# Mutating a nanobody against the toxin RelE

The target was the addiction module toxin RelE from Sphingomonadaceae: MRQIEWMGSSKEDLMDMPEDVRGVFGHGLYLAQEGQRHTNAKPYGSNIELIERHDGDTYRCIYSVNIGDDIYVLHAFQKKSTSGIAVPKHVKATIDARFKAAKLLAAAKKAQSKQDI

The starting nanobody, numbered sequentially along its chain, was: QVQLQESGGGLVQAGGSLRLSCAASGRTFRFYNMGWFRQAPGKEREFVAAINRNGDITYDADSVKGRFAISRDNAKNTVYLQMNSLKPEDTAVYYCAADFMSSLSIRAEDYDYWGQGTQVTVSS

This is the structural model for those sequences.
């Protein structure tokens, strides 16, 4: 089964969300581990985005299934209902930085796996 | 958030058996790996056993291997620790811990939520 790799503070950020939101995102990540996709999942470049609305706020979780053999959670964040639809530049920068870090981690894990054979 | 409550601790003779339970609140229990840890007086908290979300992978500490078995019932939001062939050195406060959607871990610092603990005392 593919494992969940939490990049940066993504786990802590998701754990701060309401329990109902954590449940929806947990289910979406579980489906990803099984090679499936939540019906509410949307493309986000080469990655996947889960979106959940709760009490007038919007929560998002960005993860990758195309980096190595695992599921990499890049960012989880809240977007207040008064904000526009666009992802703020600092959020995009966070996702991009963690995507690069995830590729490096996956490459390191692959190199270690060959040494352990 | 998730609240964990251990039960089933107590006083038992060496060689005896005890079964600990840990009840979890909320509707997201199935997304958590679960672990048991213990702490004897004057010692650091140590790993005992862990079980993944599906219950198909378990880790046991070497000191308890073959004597203790972790299990879970996701329908009842409960994780168990069956303790057999108890020894005085098993005397400790036993803690239940939960870890959201991660690789199964034996490290206490990887666990997100903790119970209050239940005392297990093994007399010689």
């Amino acid at each position: 089964m593919r494992q969940i790799e939490w990049m940066g503070s993504s786990k802590e950020d998701l754990m701060d969300m309401p329990e109902d939101v954590r449940g929806v995102f947990g289910h979406g990540l579980y489906l990803a581990q099984e090679g499936q996709r939540h019906t509410n999942a949307k493309p986000y470049g080469s990655n996947i985005e889960l979106i959940e609305r709760h009490d007038g706020d919007t929560y998002r979780c960005i993860y990758s299934v195309n980096i190595g053999d695992d599921i990499y959670v890049l960012h989880a964040f809240q977007k207040k209902s008064t904000s526009g639809i666009a992802v703020p530049k600092h959020v995009k920068a966070t996702i991009d930085a963690r995507f690069k870090a995830a590729k490096l981690l996956a490459a390191a894990k692959k190199a270690q796996s060959k040494q352990d054979i | 958030q998730v609240q964990l409550q251990e039960s089933g601790g107590g006083l038992v003779q060496a060689g005896g058996s005890l079964r600990l339970s840990c009840a979890a609140s909320g509707r997201t229990f199935r997304f958590y790996n679960m672990g048991w840890f213990r702490q004897a007086p004057g010692k650091e908290r140590e790993f005992v056993a862990a079980i993944n979300r599906n219950g198909d992978i378990t880790y046991d500490a070497d000191s308890v291997k073959g004597r203790f078995a972790i299990s879970r019932d996701n329908a009842k939001n409960t994780v168990y620790l069956q303790m057999n062939s108890l020894k005085p050195e098993d005397t400790a406060v036993y803690y239940c811990a939960a870890d959201f959607m991660s690789s199964l871990s034996i490290r206490a610092e990887d666990y997100d939520y903790w119970g209050q603990g239940t005392q297990v005392t093994v007399s010689s």

All structures and binding outcomes here were predicted by computation, and none was measured experimentally.

1. The first round changed F to L at position 31 in CDR1 and F to P at position 100 in CDR3. F31 had rested on the target's helical G23, G26 and H27, while F100 had packed against target W6, L14 and M15 and made a backbone hydrogen bond to K11. Against the parent sequence (the best design so far), predicted binding was far inferior, with no reliable pose. Proline lacks both an aromatic ring and a backbone NH, a plausible cause, though neither mutation was isolated.

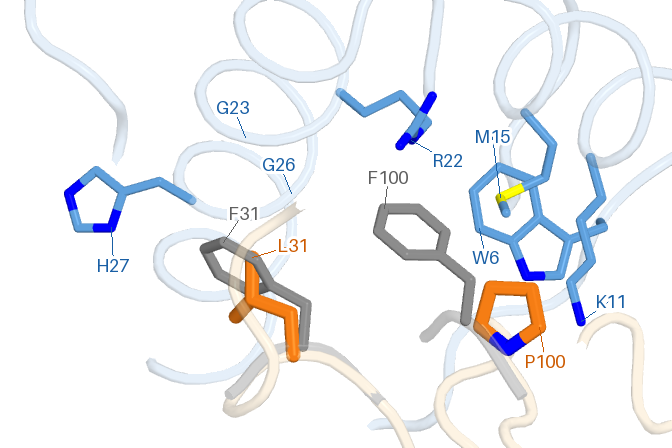
F to L at position 31 and F to P at position 100, overlaid on the parent's pose near target W6, M15 and H27, with old side chains gray, new ones orange and target residues blue. Here and below, any dashes link polar atoms that lie close in one sampled model; some don't hold up in repeat predictions, and the text doesn't count them.

2. Next came S to Y at position 102 in CDR3, where serine had hydrogen-bonded to target W6 and K11. The predicted effect on binding was severely detrimental, and the nanobody could not be placed reliably. Tyrosine probably did not fit where the small serine had.

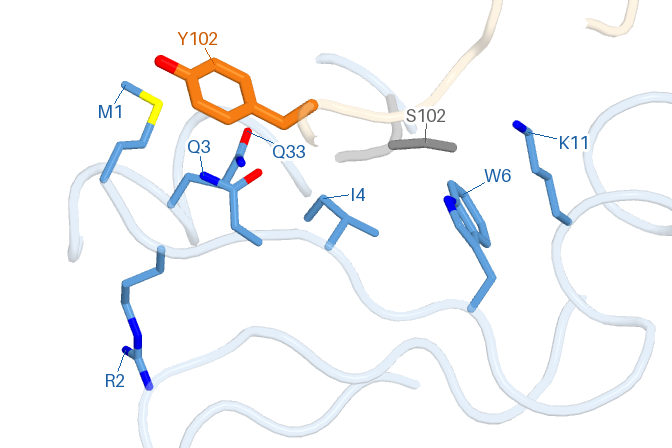
S to Y at position 102, overlaid on the parent's pose near target W6 and K11.

3. This round paired G to P at position 26 with F to A at position 31, both in CDR1. The glycine had grazed target E19, and the phenylalanine had covered target G23, G26 and H27. Predicted binding weakened greatly, leaving no dependable pose. Proline may have distorted the loop, or alanine may have been too short to reach the helix.

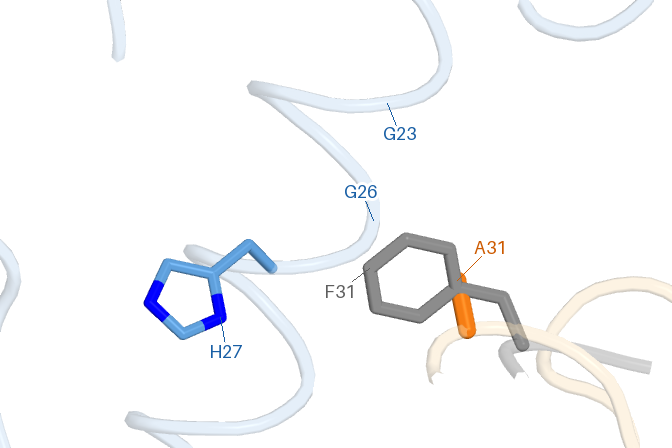
F to A at position 31, with target G23, G26 and H27.

4. The mutation Y to G at position 32 removed a CDR1 ring that had leaned on target M15. It was predicted to be very harmful to binding, and the pose became uncertain. Besides losing that contact, glycine may have loosened the loop.

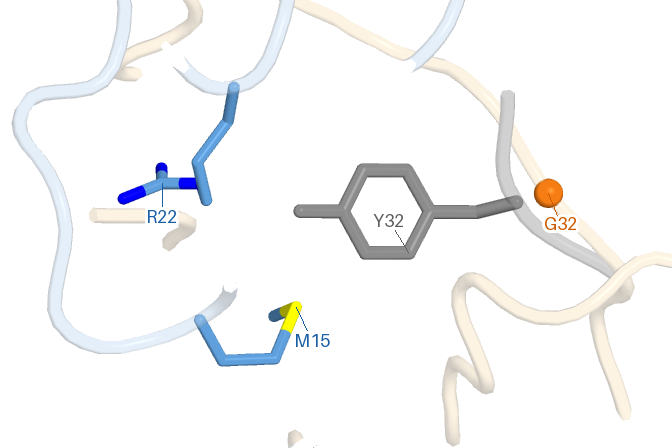
Y to G at position 32, overlaid on the parent's pose near target M15 and R22.

5. In CDR2, R to Y at position 53 replaced an arginine that had hydrogen-bonded to target Q33. The variant's predicted binding was superior, and it became the parent sequence. Y53 kept a hydrogen bond to Q33 and added packing against target Y30, although the nanobody's Q1 lost its bond to target R22. Tyrosine likely suited this spot by offering both a ring and a polar tip.

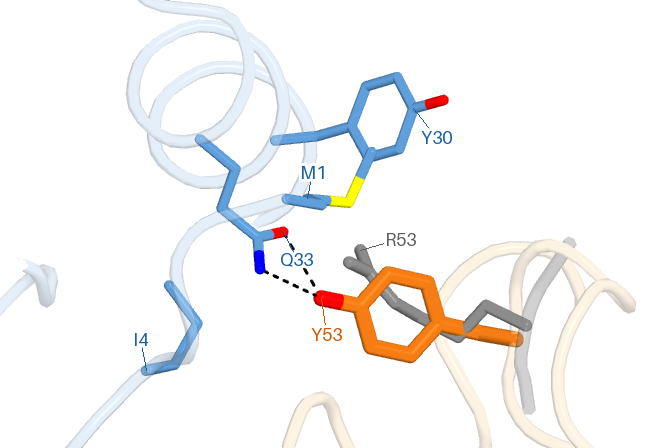
R to Y at position 53, with target Y30 and Q33.

6. This round combined F to Y at position 31, over target G23, G26 and H27, with Y to W at position 53, which had engaged target Y30 and Q33. The computed effect was strongly unfavorable, and no trustworthy pose emerged. Both side chains grew, so either might have crowded the helix.

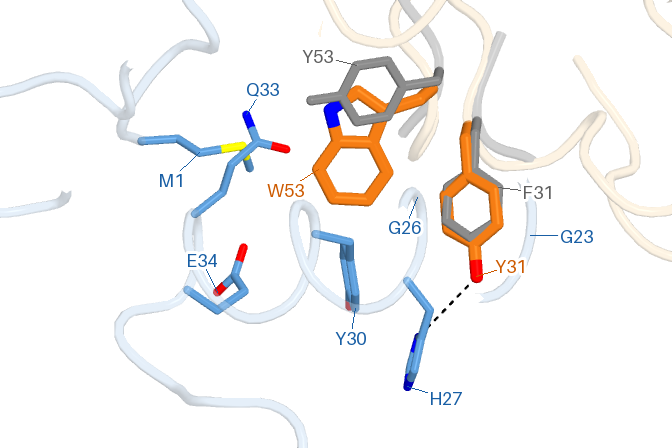
F to Y at position 31 and Y to W at position 53, with target G23, H27, Y30 and Q33.

7. F to Y at position 31, on the same helical patch, was now paired with S to I at position 102, where the parent's serine bonded to target K11. Predicted binding fell far below the parent's, without a settled pose. Isoleucine's side chain could not supply that hydrogen bond, but tyrosine's added hydroxyl may also have been unwelcome beside the target's glycines.

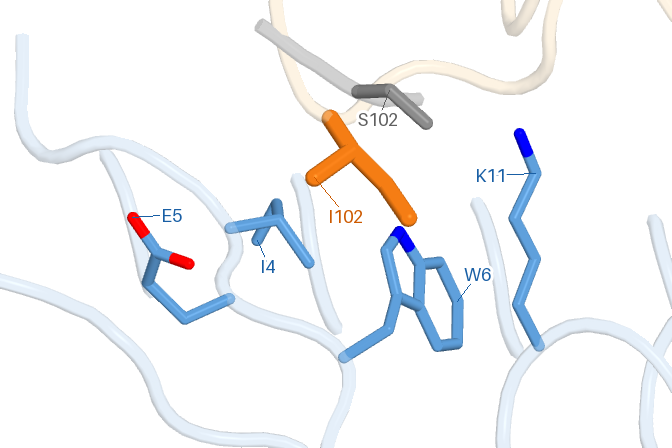
S to I at position 102, overlaid on the parent's pose near target W6 and K11.

8. Next were F to L at position 31 and N to G at position 54 in CDR2. F31 had spanned target G23, G26 and H27, whereas N54 had only brushed target M1. The pair was predicted to benefit binding and was carried forward. L31 packed on target G26 alone, G54 lightly touched target Y30, and the nanobody's F100 gained contact with target R22. Smaller residues may have let the loops settle better, though neither could be credited separately. Leucine's acceptance here pointed to proline as the likelier problem in round 1.

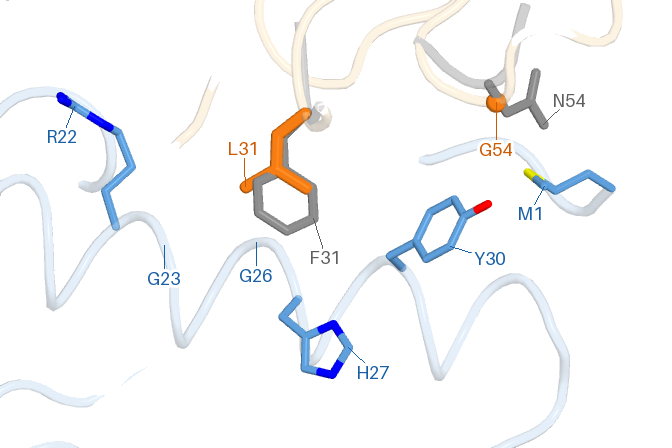
F to L at position 31 and N to G at position 54, with target R22, G26 and Y30.

9. This round made R to H at position 30 in CDR1 and S to R at position 102. R30 had lacked any persistent target contact, while S102 had bonded to target K11. Predicted binding was inferior to the parent's. H30 also made no lasting contact, and R102 put a positive charge beside the positive K11, making repulsion the likely explanation.

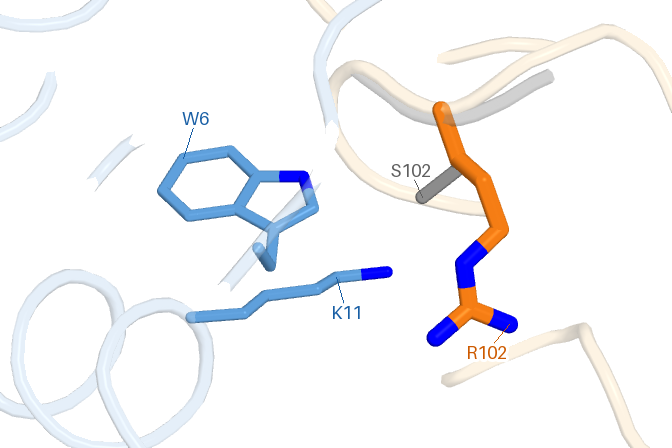
S to R at position 102, with target W6 and K11.

10. The mutation G to D at position 26 added an acid where the nanobody had skimmed target E19. Its predicted effect was about neutral, so the parent stayed. D26 formed a salt bridge with target R22, but also pressed against the like-charged E19. The nanobody's R27 gained packing on E19, while its D112 lost packing on target M15. Gains and costs apparently canceled.

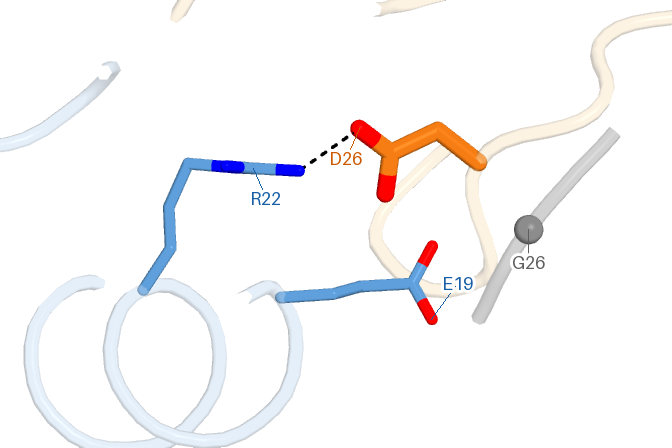
G to D at position 26, with target E19 and R22.

11. This round joined R to N at position 27 in CDR1 with S to H at position 103 in CDR3. R27 had made a backbone hydrogen bond to target E19 and a salt bridge to D20, and S103 had bonded to target Q3. Predicted binding improved, and the variant became the parent sequence. N27 kept the backbone bond and hydrogen-bonded to D20, while neighboring T28 gained a bond to E19. H103 packed on Q3 and bonded to E5 in the target's strand. The added hydrogen bonds may have outweighed the lost salt bridge, though each mutation's share was unresolved.

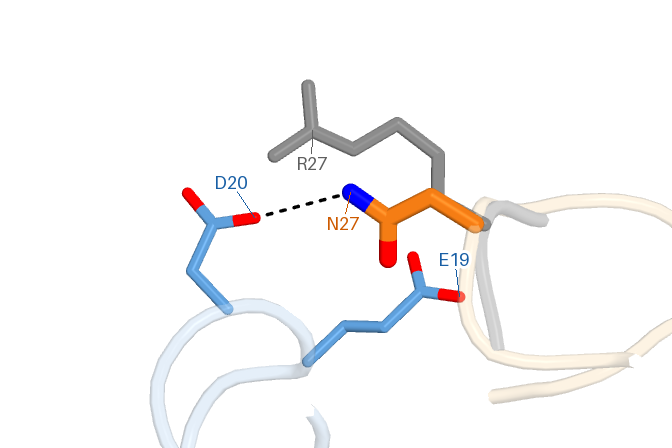
R to N at position 27, with target E19 and D20.

12. Next came L to T at position 31, which had rested on target G26, and D to Q at position 99 in CDR3, which had formed a salt bridge with target K11. Together they were predicted to be highly detrimental. T31 still met G26, and the nanobody's M101 gained contact with target I4, but Q99 hardly reached K11. Losing the charge pair was the more probable cause.

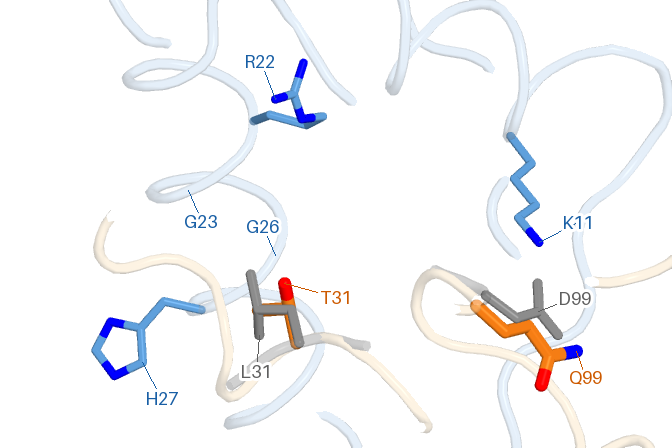
L to T at position 31 and D to Q at position 99, with target K11 and G26.

13. This round made Y to T at position 32 and Y to F at position 53. In this parent, Y32 only grazed target M15 and R22, while Y53 packed on target Y30 and Q33 and bonded to the latter. The variant's predicted binding was much poorer, with no credible pose. The missing hydroxyl at 53 could have mattered, as could the missing ring at 32, which perhaps supported the loops.

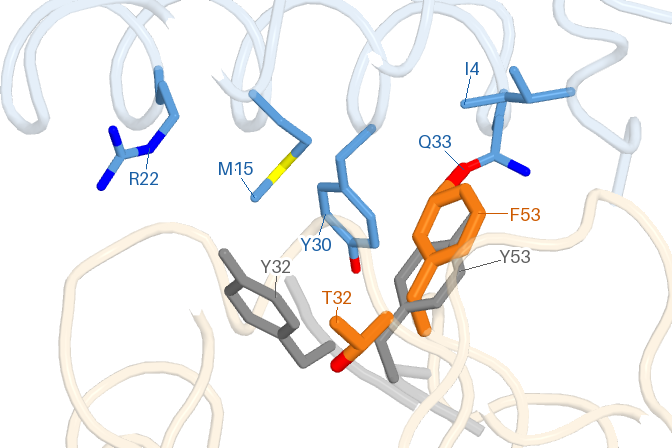
Y to T at position 32 and Y to F at position 53, with target M15, R22, Y30 and Q33.

14. N to G at position 27 was combined with Y to F at position 53. N27 had hydrogen-bonded to target E19 and D20, and Y53 to target Q33. The modelled effect on binding was sharply negative. F53 kept its packing but not its bond, G27 scarcely met E19, and the nanobody's T28 lost hold of E19 too. New packing of its H103 on target E5 did not compensate. Losing polar anchors in two loops probably explained the drop.

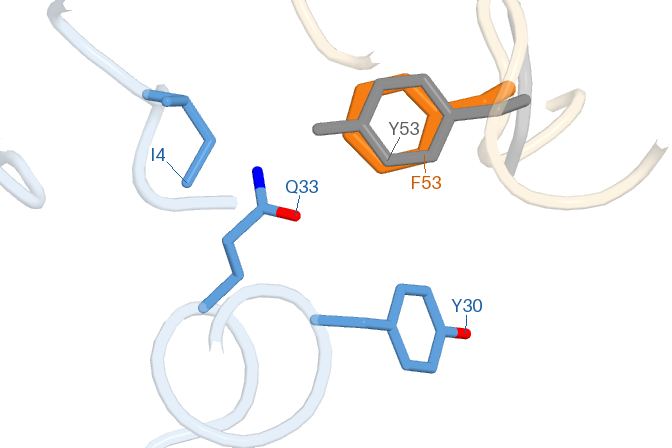
Y to F at position 53, with target Y30 and Q33.

15. In CDR3, F to D at position 100 accompanied H to F at position 103. F100 had nestled among target W6, L14, M15 and R22, and H103 had touched target Q3 and bonded to E5. Predicted binding weakened drastically, and no reliable pose remained. Aspartate likely suited that mostly hydrophobic site poorly, and phenylalanine could not replace histidine's hydrogen bond.

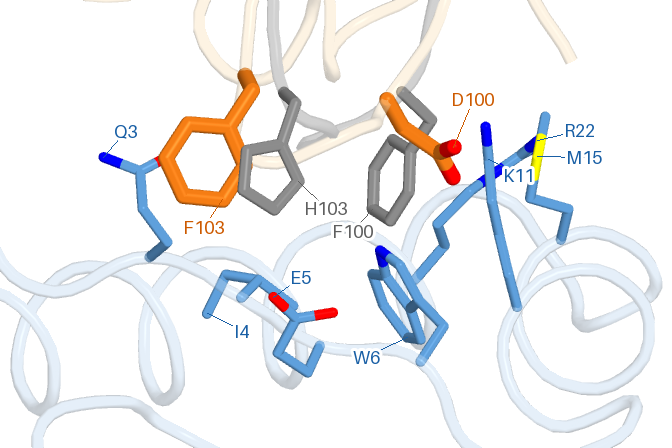
F to D at position 100 and H to F at position 103, overlaid on the parent's pose near target Q3, E5, W6 and M15.

16. This round made L to M at position 31, which had contacted target G26, and Y to M at position 32, which had brushed target M15 and R22. The pair was predicted to harm binding. M31 reached target G23, G26 and H27, but M32 held no stable contact, and the nanobody's T28 lost its contacts with target E19. CDR1 may have shifted without its tyrosine.

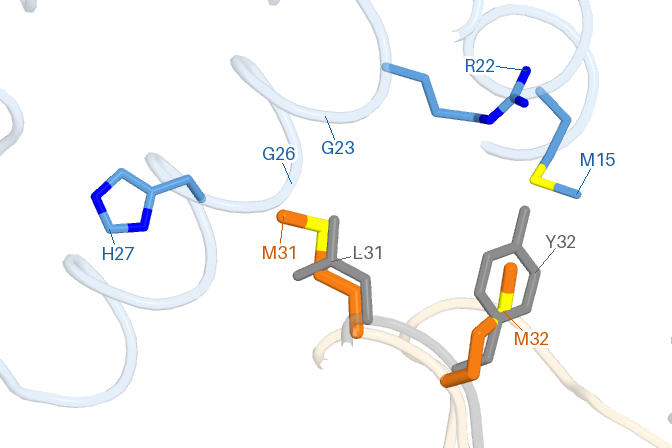
L to M at position 31 and Y to M at position 32, with target M15, R22, G23, G26 and H27.

The best design came from round 11 and carried N27, L31, Y53, G54 and H103. It had a confidently modelled interface and was predicted to bind far better than the starting nanobody: QVQLQESGGGLVQAGGSLRLSCAASGNTFRLYNMGWFRQAPGKEREFVAAINYGGDITYDADSVKGRFAISRDNAKNTVYLQMNSLKPEDTAVYYCAADFMSHLSIRAEDYDYWGQGTQVTVSS

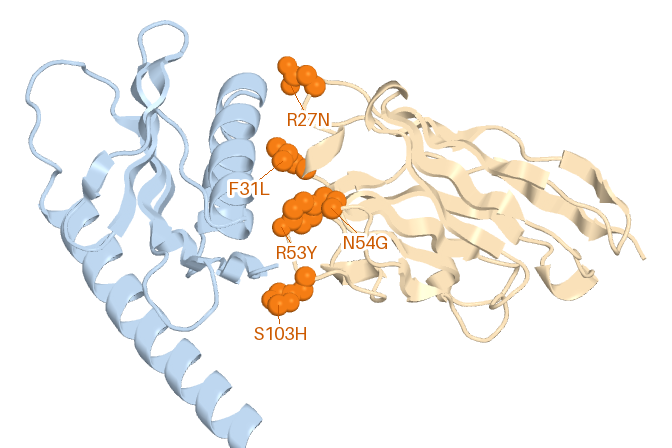
The final complex, with the target pale blue, the nanobody pale orange and side chains that differ from the start as orange spheres.

The predictions favored a binder with a hydrophobic core in CDR3: F100 against target W6, L14, M15 and R22, and M101 against target G26, L29 and Y30, with a backbone bond to W6. Target K11 was best served by the binder's acidic D99 and D112 and its small, polar S102. The binder's Y113, like M101 and D112 never mutated, touched target M15 and bonded to R22.

Around that core, the predictions favored side chains able to hydrogen-bond: N27 and T28 for target E19 and D20, Y53 for target Q33 with its ring on Y30, and H103 for target E5. Leucine at binder position 31 was enough to meet target G26, and every variant lacking the binder's Y32 fared worse despite that residue's light contacts.

The changes to avoid, judging often from paired mutations, were bulk or positive charge at binder position 102, loss of the acid at 99, proline or charge at 100, and removal of the hydrogen-bonding groups at 27 and 53.